Client: My starting design is a nanobody against an Smr domain-containing protein from Chloroflexota. How does it sit?

Target: MPYQNPQKSNLFKKMSVPNEIHLRRDKVVPAIERLKTYIEDAKNAGMKEIRVIHGRAGSGDMRRAVHELLTVHTEVENFYSAPPAEGGPGATIAVLTISPHS

Nanobody: QLQLVESGGGLVQAGGSLRLSCTASGSAFLMGWFRQGPGKEREFVASILLSIGYTYYADSVKGRFTISRDNAKNTLYLQMNSLKSEDTAVYYCAATRLERPSGFFDHWGKGTRVTVSS

Predicted starting complex, target first:
């Protein structure tokens, strides 16, 4: 008999993926872990863009770490600072690579 | 002008280990390892986020490869364990000196060849 994938029964709740993630209260390493997971979830949900709220206060370590991750992440095509209406220098817009058939 | 020089490649049996090194002539915003196998496109292997030391790996090498760096020597390392034949490739050190969009590395070493025999 073919194996039944348990997720095919839809017993696990699929959470809506928000279009932004807030990193302001995390330490940088945990924030990068959360962002990594969030990007995967957003990609799997078919999202083309995400907004990363990292803040502009402090030393800028969070913003730099976010930009370093976005530079190497295989699911991120490019990124840019958010326009003022969308968070300005405290936020970054990342454009995701979407599968050709999705 | 940033220069990157790789070393440490060679012939190794499956299940074996190798450590690659990349010495950089100056500072970079980001550095990483890429590889190109026979008949394949160049692919990302691993990077270390220099601001905080966070390591990031391609799924195919996670758990087997470890990236690290020695800031004093300006040297990036790739410890490769549990090597498989599909790890056979020319391994490249890459860097971007300036903050740039994803997928853009503008400084490349000449590569070091790794061959994994069965």
């Amino acid at each position: 008999m073919p194996y039944q994938n348990p997720q095919k029964s839809n017993l696990f709740k699929k959470m809506s993926v928000p279009n932004e993630i807030h990193l302001r209260r995390d330490k940088v390493v945990p924030a990068i872990e959360r962002l990594k997971t969030y990007i995967e979830d957003a990609k799997n949900a078919g999202m083309k863009e995400i907004r990363v709220i990292h803040g502009r206060a402090g030393s800028g370590d969070m913003r730099r770490a976010v930009h370093e991750l976005l530079t190497v992440h295989t699911e991120v095509e490019n990124f840019y600072s958010a326009p003022p209406a969308e968070g300005g220098p405290g936020a970054t817009i990342a454009v995701l690579t979407i599968s050709p058939h999705s | 002008q940033l220069q990157l020089v790789e070393s440490g490649g060679g012939l190794v049996q499956a299940g074996g280990s190798l450590r690659l090194s990349c010495t950089a002539s100056g500072s970079a915003f980001l550095m990483g390892w890429f590889r190109q196998g026979p008949g394949k496109e160049r692919e990302f292997v691993a990077s270390i986020l220099l601001s905080i030391g966070y390591t990031y790996y391609a799924d195919s090498v996670k758990g087997r490869f470890t990236i690290s760096r020695d800031n004093a020597k300006n040297t990036l390392y790739l410890q490769m364990n549990s090597l498989k034949s599909e790890d056979t490739a020319v391994y490249y050190c890459a860097a971007t000196r300036l903050e740039r969009p994803s997928g853009f590395f503008d400084h490349w070493g000449k590569g070091t060849r790794v061959t994994v025999s069965s």

Consultant: Structures and binding changes here are computed from modelled interfaces, not measured. Numbering is sequential along each chain and follows no antibody scheme.

The binder's Phe29, Leu30, Leu49 and Ser51 gather around Glu68 on a target helix, while its Glu99 forms a salt bridge with Arg63 on that helix. Binder Ile52, Tyr54 and Tyr56 reach a second helical stretch of the target, from Val28 to Lys36.

Client: The first trial is L30Y. Binder Leu30 rests against target Glu68 and Thr71. What happens?

Consultant: Predicted affinity decreases. The variant has no reliable pose, so crowding by the larger ring is only a guess.

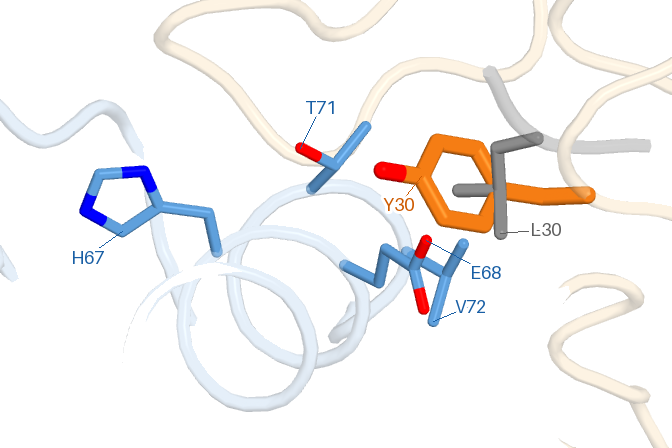
L30Y near target His67, Glu68, Thr71 and Val72, with the old side chain gray, the new one orange and target residues blue. Here and below, any dashes link polar atoms that lie close in one sampled model; the text goes by what most predictions agree on, which may be fewer bonds.

Client: And Y54E? The tyrosine touches target Val29, Ile32 and Glu33, and hydrogen-bonds to Glu33.

Consultant: It underperforms the starting design in silico, and its placement is uncertain. Removing the ring and putting a negative charge near Glu33 could both hurt.

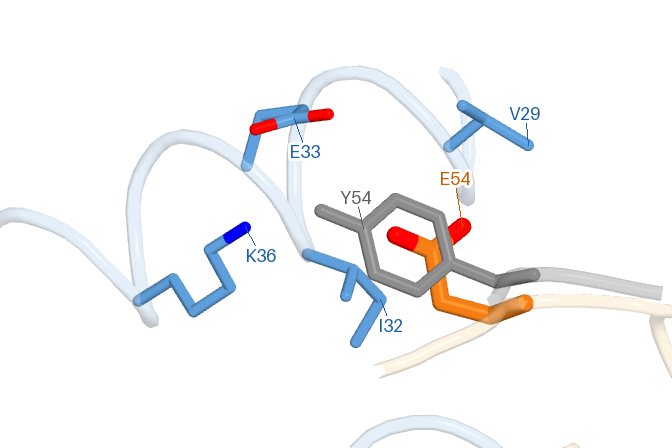
Y54E laid onto the earlier pose, with target Val29, Ile32, Glu33 and Lys36.

Client: What about G103R, where the glycine only grazes target Thr71?

Consultant: This substitution is expected to enhance affinity, and the variant becomes the current lead. Arg103 hydrogen-bonds to the target backbone at Thr71, His73 and Val76 and lies against Phe79, while its own backbone bonds to Asn78. A long side chain rich in hydrogen-bond donors probably reaches groups that glycine cannot.

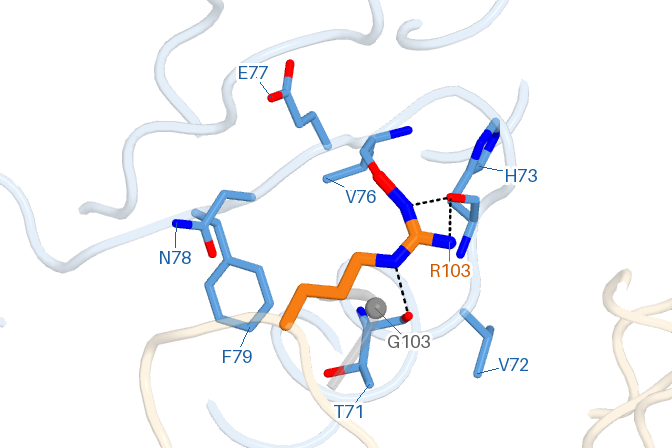
G103R with target Thr71, His73, Val76, Asn78 and Phe79, the old binder laid onto the new pose.

Client: Binder Ser51 hydrogen-bonds to target Glu68 through both backbone and side chain. How does S51A fare?

Consultant: It is predicted to impair binding. Alanine loses both bonds and only brushes target Asp61 and Arg64, which suggests the hydroxyl helps anchor this loop.

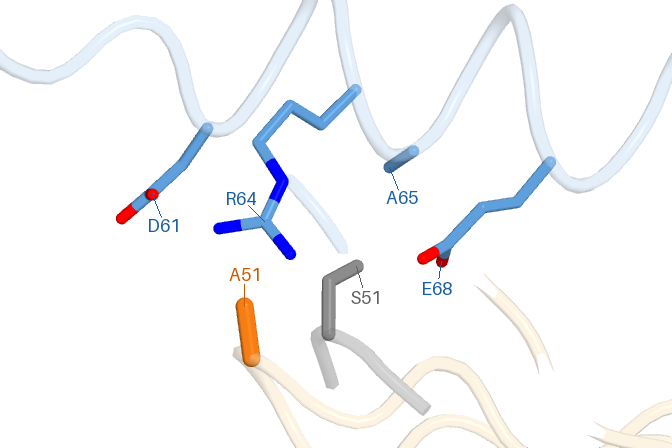
S51A beside target Asp61, Arg64 and Glu68.

Client: In the current lead, Leu30 touches target Glu68, Thr71 and Val72. What does L30A do?

Consultant: Predicted affinity increases sharply, so Ala30 is carried forward with Arg103. Alanine touches only target Thr71. Elsewhere, binder Tyr56 gains a hydrogen bond to target Thr74, and Arg103 loses its bond to Thr71. The smaller side chain may relieve crowding and let the binder settle against the helix.

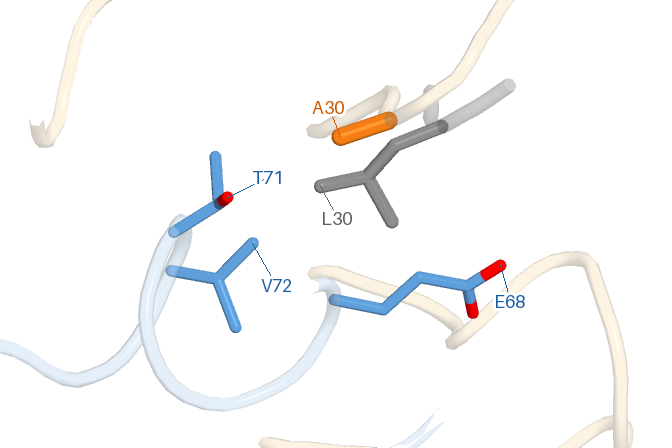
L30A with target Glu68, Thr71 and Val72.

Client: And S102M? The serine makes only light contact with target Asn78 and Phe79.

Consultant: It outperforms the current lead in silico and is kept. Met102 lies against target Val72 and Thr74 and makes a backbone-to-backbone hydrogen bond with Thr71. Its flexible, nonpolar side chain plausibly covers a patch that serine leaves open.

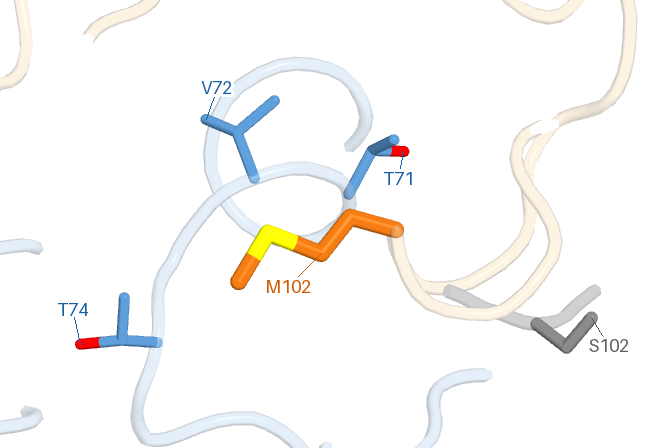
S102M with target Thr71, Val72 and Thr74, the old binder laid onto the new pose.

Client: Binder Phe29 sits against target Arg64, His67 and Glu68. What comes of F29Y?

Consultant: The variant is less likely to bind, by the model. Tyrosine gains a hydrogen bond to the Glu68 backbone but loses His67, and binder Ile52 and Tyr54 each lose a contact. Accommodating the hydroxyl may disturb the wider fit.

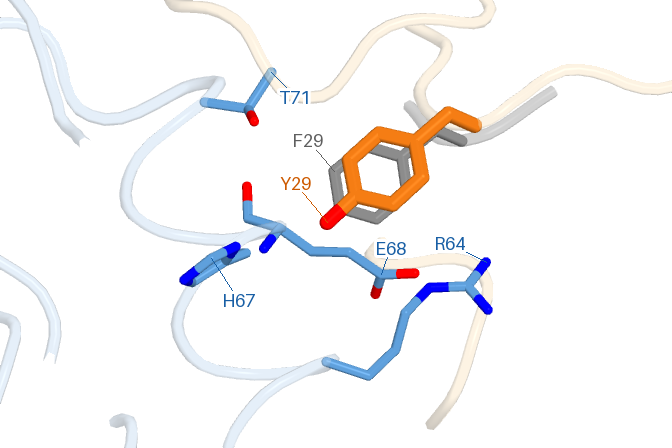
F29Y against target Arg64, His67 and Glu68.

Client: How about F105Y, where the phenylalanine touches target Thr71?

Consultant: That is expected to reduce affinity. The ring still meets Thr71, so the local contacts don't explain it. The cost may be indirect, since the losses elsewhere include a salt bridge that binder Arg103 makes with target Glu77 in the current lead.

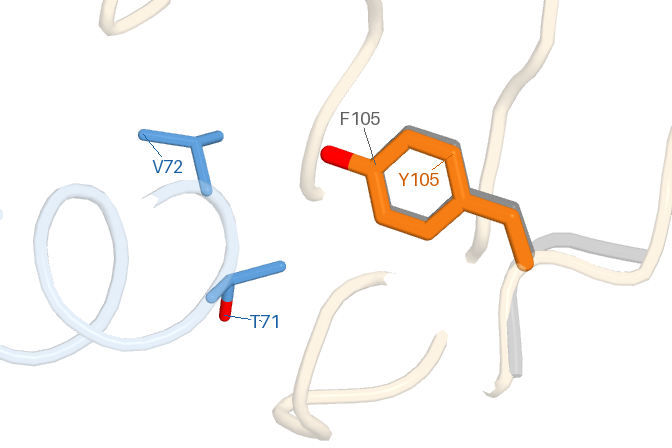
F105Y near target Thr71 and Val72.

Client: Binder Pro101 lies along the target strand at Glu77, Asn78 and Phe79. What does P101Q do?

Consultant: Predicted affinity decreases. Glutamine keeps only Phe79, and neighbouring Met102 loses its backbone bond to target Thr71 and its contact with Val72. Glutamine may offer too little nonpolar surface to make up for proline's shaping of the loop.

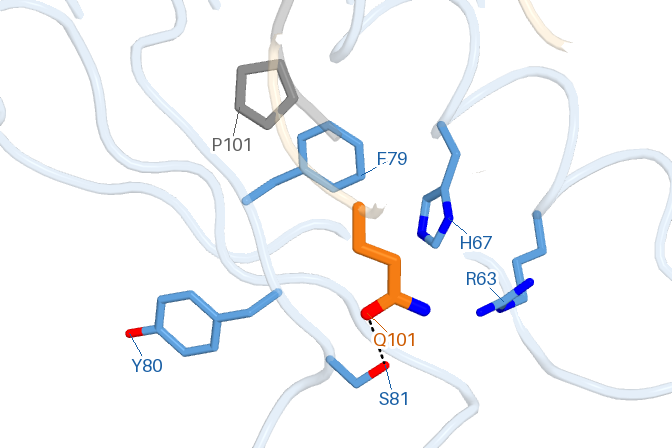
P101Q with target Arg63, His67 and Phe79, the old binder laid onto the new pose.

Client: And Y56N? The tyrosine contacts target Lys36, Val72 and His73, and hydrogen-bonds to His73 and Thr74.

Consultant: It is predicted to impair binding severely. Asparagine makes just a hydrogen bond to Lys36, and the pose shifts. It is probably too short to span both parts of the target as tyrosine does.

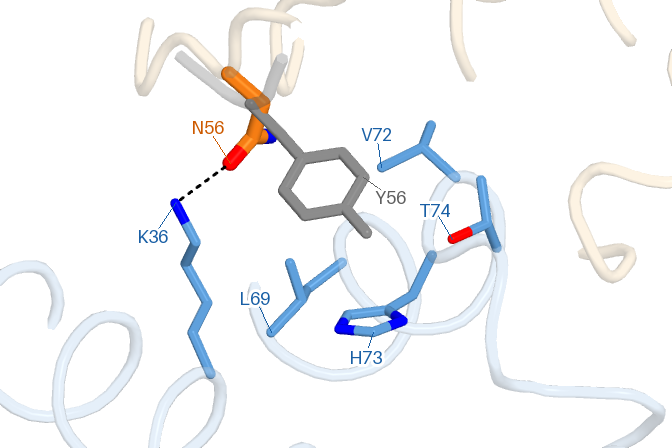
Y56N among target Lys36, Val72, His73 and Thr74.

Client: Back at binder Pro101, against target Glu77, Asn78 and Phe79, what about P101F?

Consultant: Predicted affinity is about the same, so proline stays. Phenylalanine rests on target Phe79 and their backbones hydrogen-bond, but binder Glu99 loses its salt bridge and Met102 its backbone bond. The gains and losses appear to cancel.

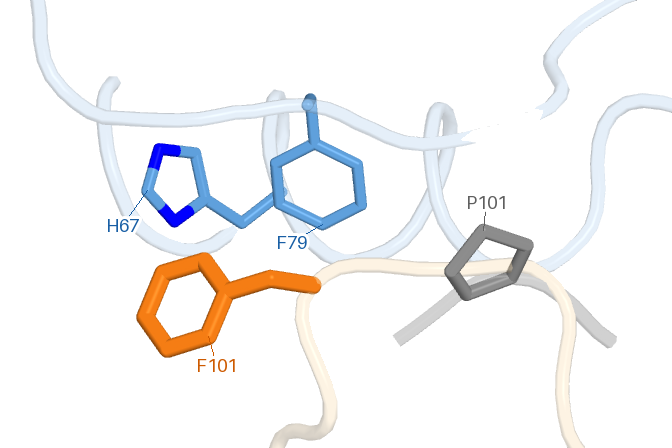
P101F with target His67 and Phe79, the old binder laid onto the new pose.

Client: Binder Ala30 touches only target Thr71. How does A30V compare?

Consultant: It underperforms in silico by a wide margin. Valine adds contact with target Glu68, which leucine also touches. Taken with the leucine and tyrosine results, this suggests there is little room here beyond a methyl group.

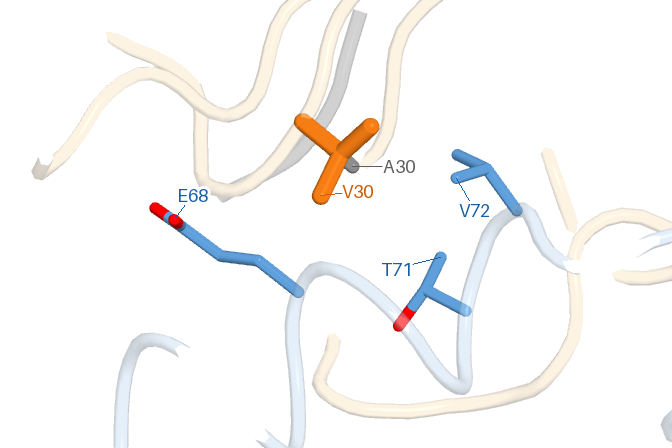
A30V beside target Glu68, Thr71 and Val72.

Client: What about S51R? The serine leans on target Arg64 as well as bonding to Glu68.

Consultant: This substitution is expected to reduce affinity greatly. Arginine keeps the backbone bond and forms a salt bridge with target Asp61, but gives up the side-chain bond to Glu68. Its positive charge also sits near Arg64, which likely adds repulsion.

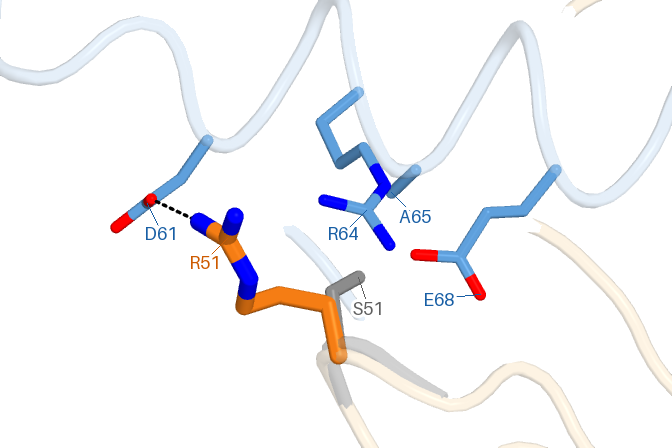
S51R with target Asp61, Arg64 and Glu68.

Client: And S51H, replacing that same serine beside target Arg64 and Glu68?

Consultant: By the model, it is less likely to bind. Histidine hydrogen-bonds to target Asp61, touches Arg64 and retains the backbone bond. Like alanine and arginine, it lacks serine's side-chain bond to Glu68, the probable shared cost.

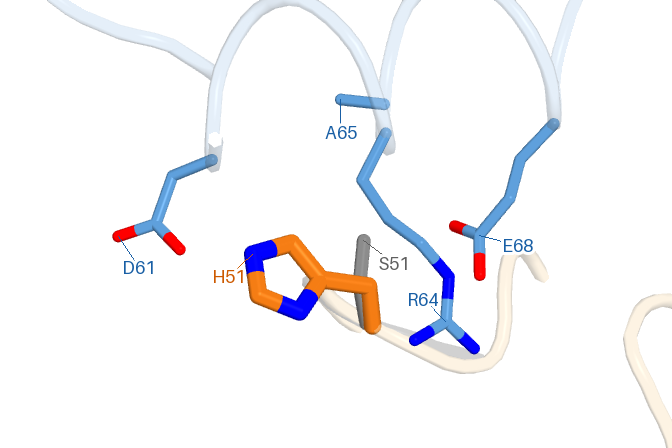
S51H near target Asp61, Arg64 and Glu68.

Client: Binder Leu49 nestles against target Glu68 and Leu69. What happens with L49Y?

Consultant: Predicted affinity decreases steeply. No dependable pose emerges, though a rigid, larger ring may simply not fit against the helix.

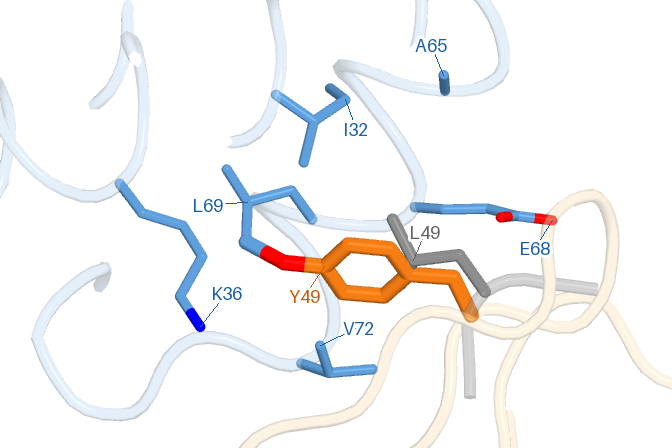
L49Y among target Ile32, Lys36, Glu68 and Leu69.

Client: How about Y54W? The tyrosine now touches target Ile32, Glu33 and Lys36, still hydrogen-bonding to Glu33.

Consultant: It roughly matches the current lead in silico, and tyrosine is retained. Tryptophan loses the hydrogen bond but keeps the packing and adds target Leu69. Alongside the glutamate result, that suggests an aromatic surface matters more than the particular bond.

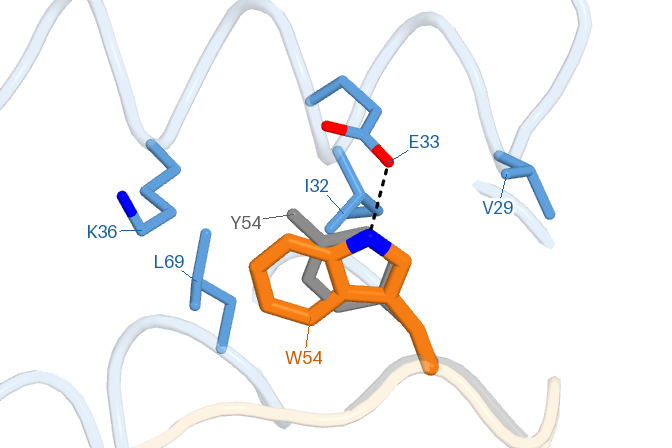
Y54W with target Ile32, Glu33, Lys36 and Leu69.

Client: Binder Glu99 pairs with target Arg63, hydrogen-bonds to His67 and touches Phe79. What does E99G do?

Consultant: The variant is far less likely to bind, by the model. Glycine merely skims target Thr71 and Phe79. Losing both the salt bridge and the hydrogen bond is the likely cause, perhaps along with a looser loop.

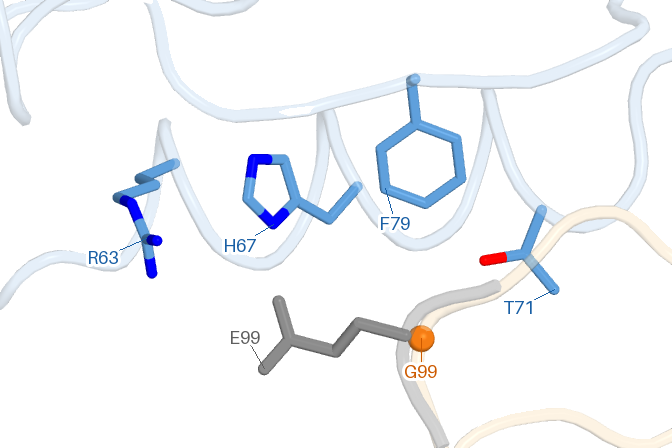
E99G near target Arg63, His67, Thr71 and Phe79.

Client: And R103G? In the current lead, the arginine forms a salt bridge with target Glu77 and hydrogen-bonds to its backbone.

Consultant: The reversal is predicted to impair binding. Glycine is left with faint contact to target Thr71, so arginine seems to remain useful even though its partners have changed.

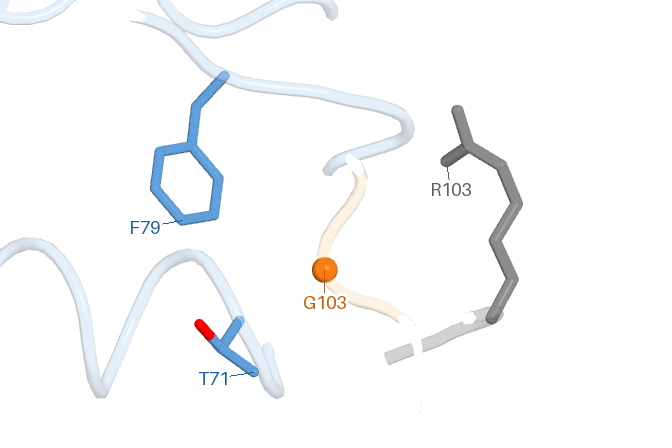
R103G with target Thr71 and Phe79, the old binder laid onto the new pose.

Client: What about F29G, where the phenylalanine meets target Arg64, His67 and Glu68?

Consultant: Predicted affinity decreases greatly, and the binder cannot be placed with confidence. Presumably the ring provides packing along the helix that glycine cannot replace.

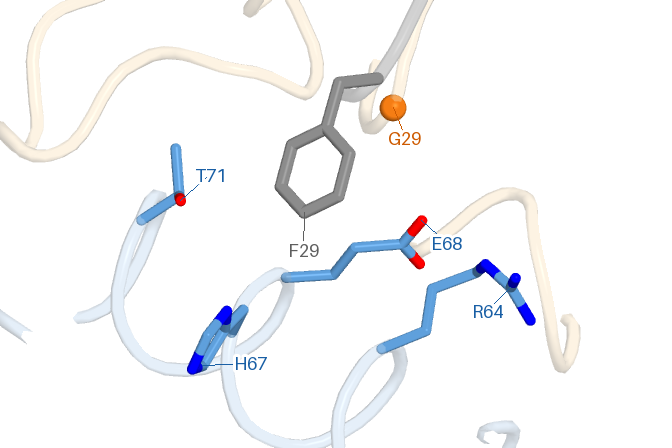
F29G beside target Arg64, His67 and Glu68.

Client: Which design comes out best overall?

Consultant: The one carrying L30A, S102M and G103R. It far outperforms the starting design in silico, and its interface is predicted with confidence.

Its sequence: QLQLVESGGGLVQAGGSLRLSCTASGSAFAMGWFRQGPGKEREFVASILLSIGYTYYADSVKGRFTISRDNAKNTLYLQMNSLKSEDTAVYYCAATRLERPMRFFDHWGKGTRVTVSS

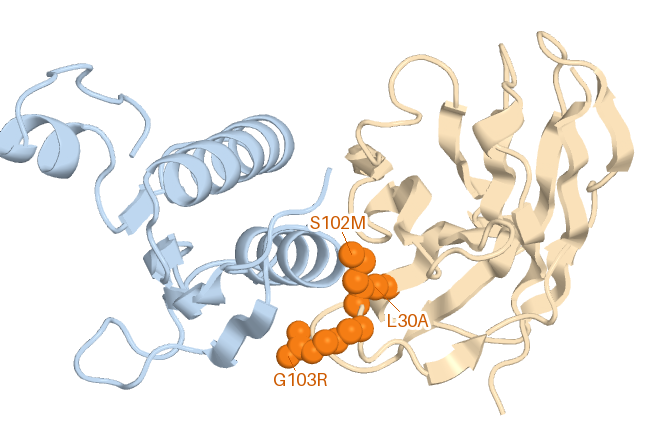
The whole final complex, with the target pale blue, the binder pale orange and the side chains that differ from the start as orange spheres.

Client: So what does this target want from a binder?

Consultant: Around target Glu68, the predictions favor a close fit: phenylalanine at binder position 29, a small alanine at 30, leucine at 49 and serine's hydroxyl at 51. Toward the other helix, they favor an aromatic ring at 54, either tyrosine or tryptophan, and a tyrosine at 56 that reaches from target Lys36 to Thr74.

In the binder's long loop, they favor Glu99 opposite target Arg63 and Arg103 opposite target Glu77. Between those, proline or phenylalanine at 101 meets target Phe79, and methionine at 102 covers target Val72 and Thr74.

The predictions argue against extra bulk at binder positions 30, 49 and 51, added hydroxyls on the rings at 29 and 105, glutamate at 54 and glutamine at 101. They also disfavor cutting back the side chains at 29, 56, 99 and 103. A new hydrogen bond or salt bridge does not ensure higher predicted affinity when it displaces contacts that already fit.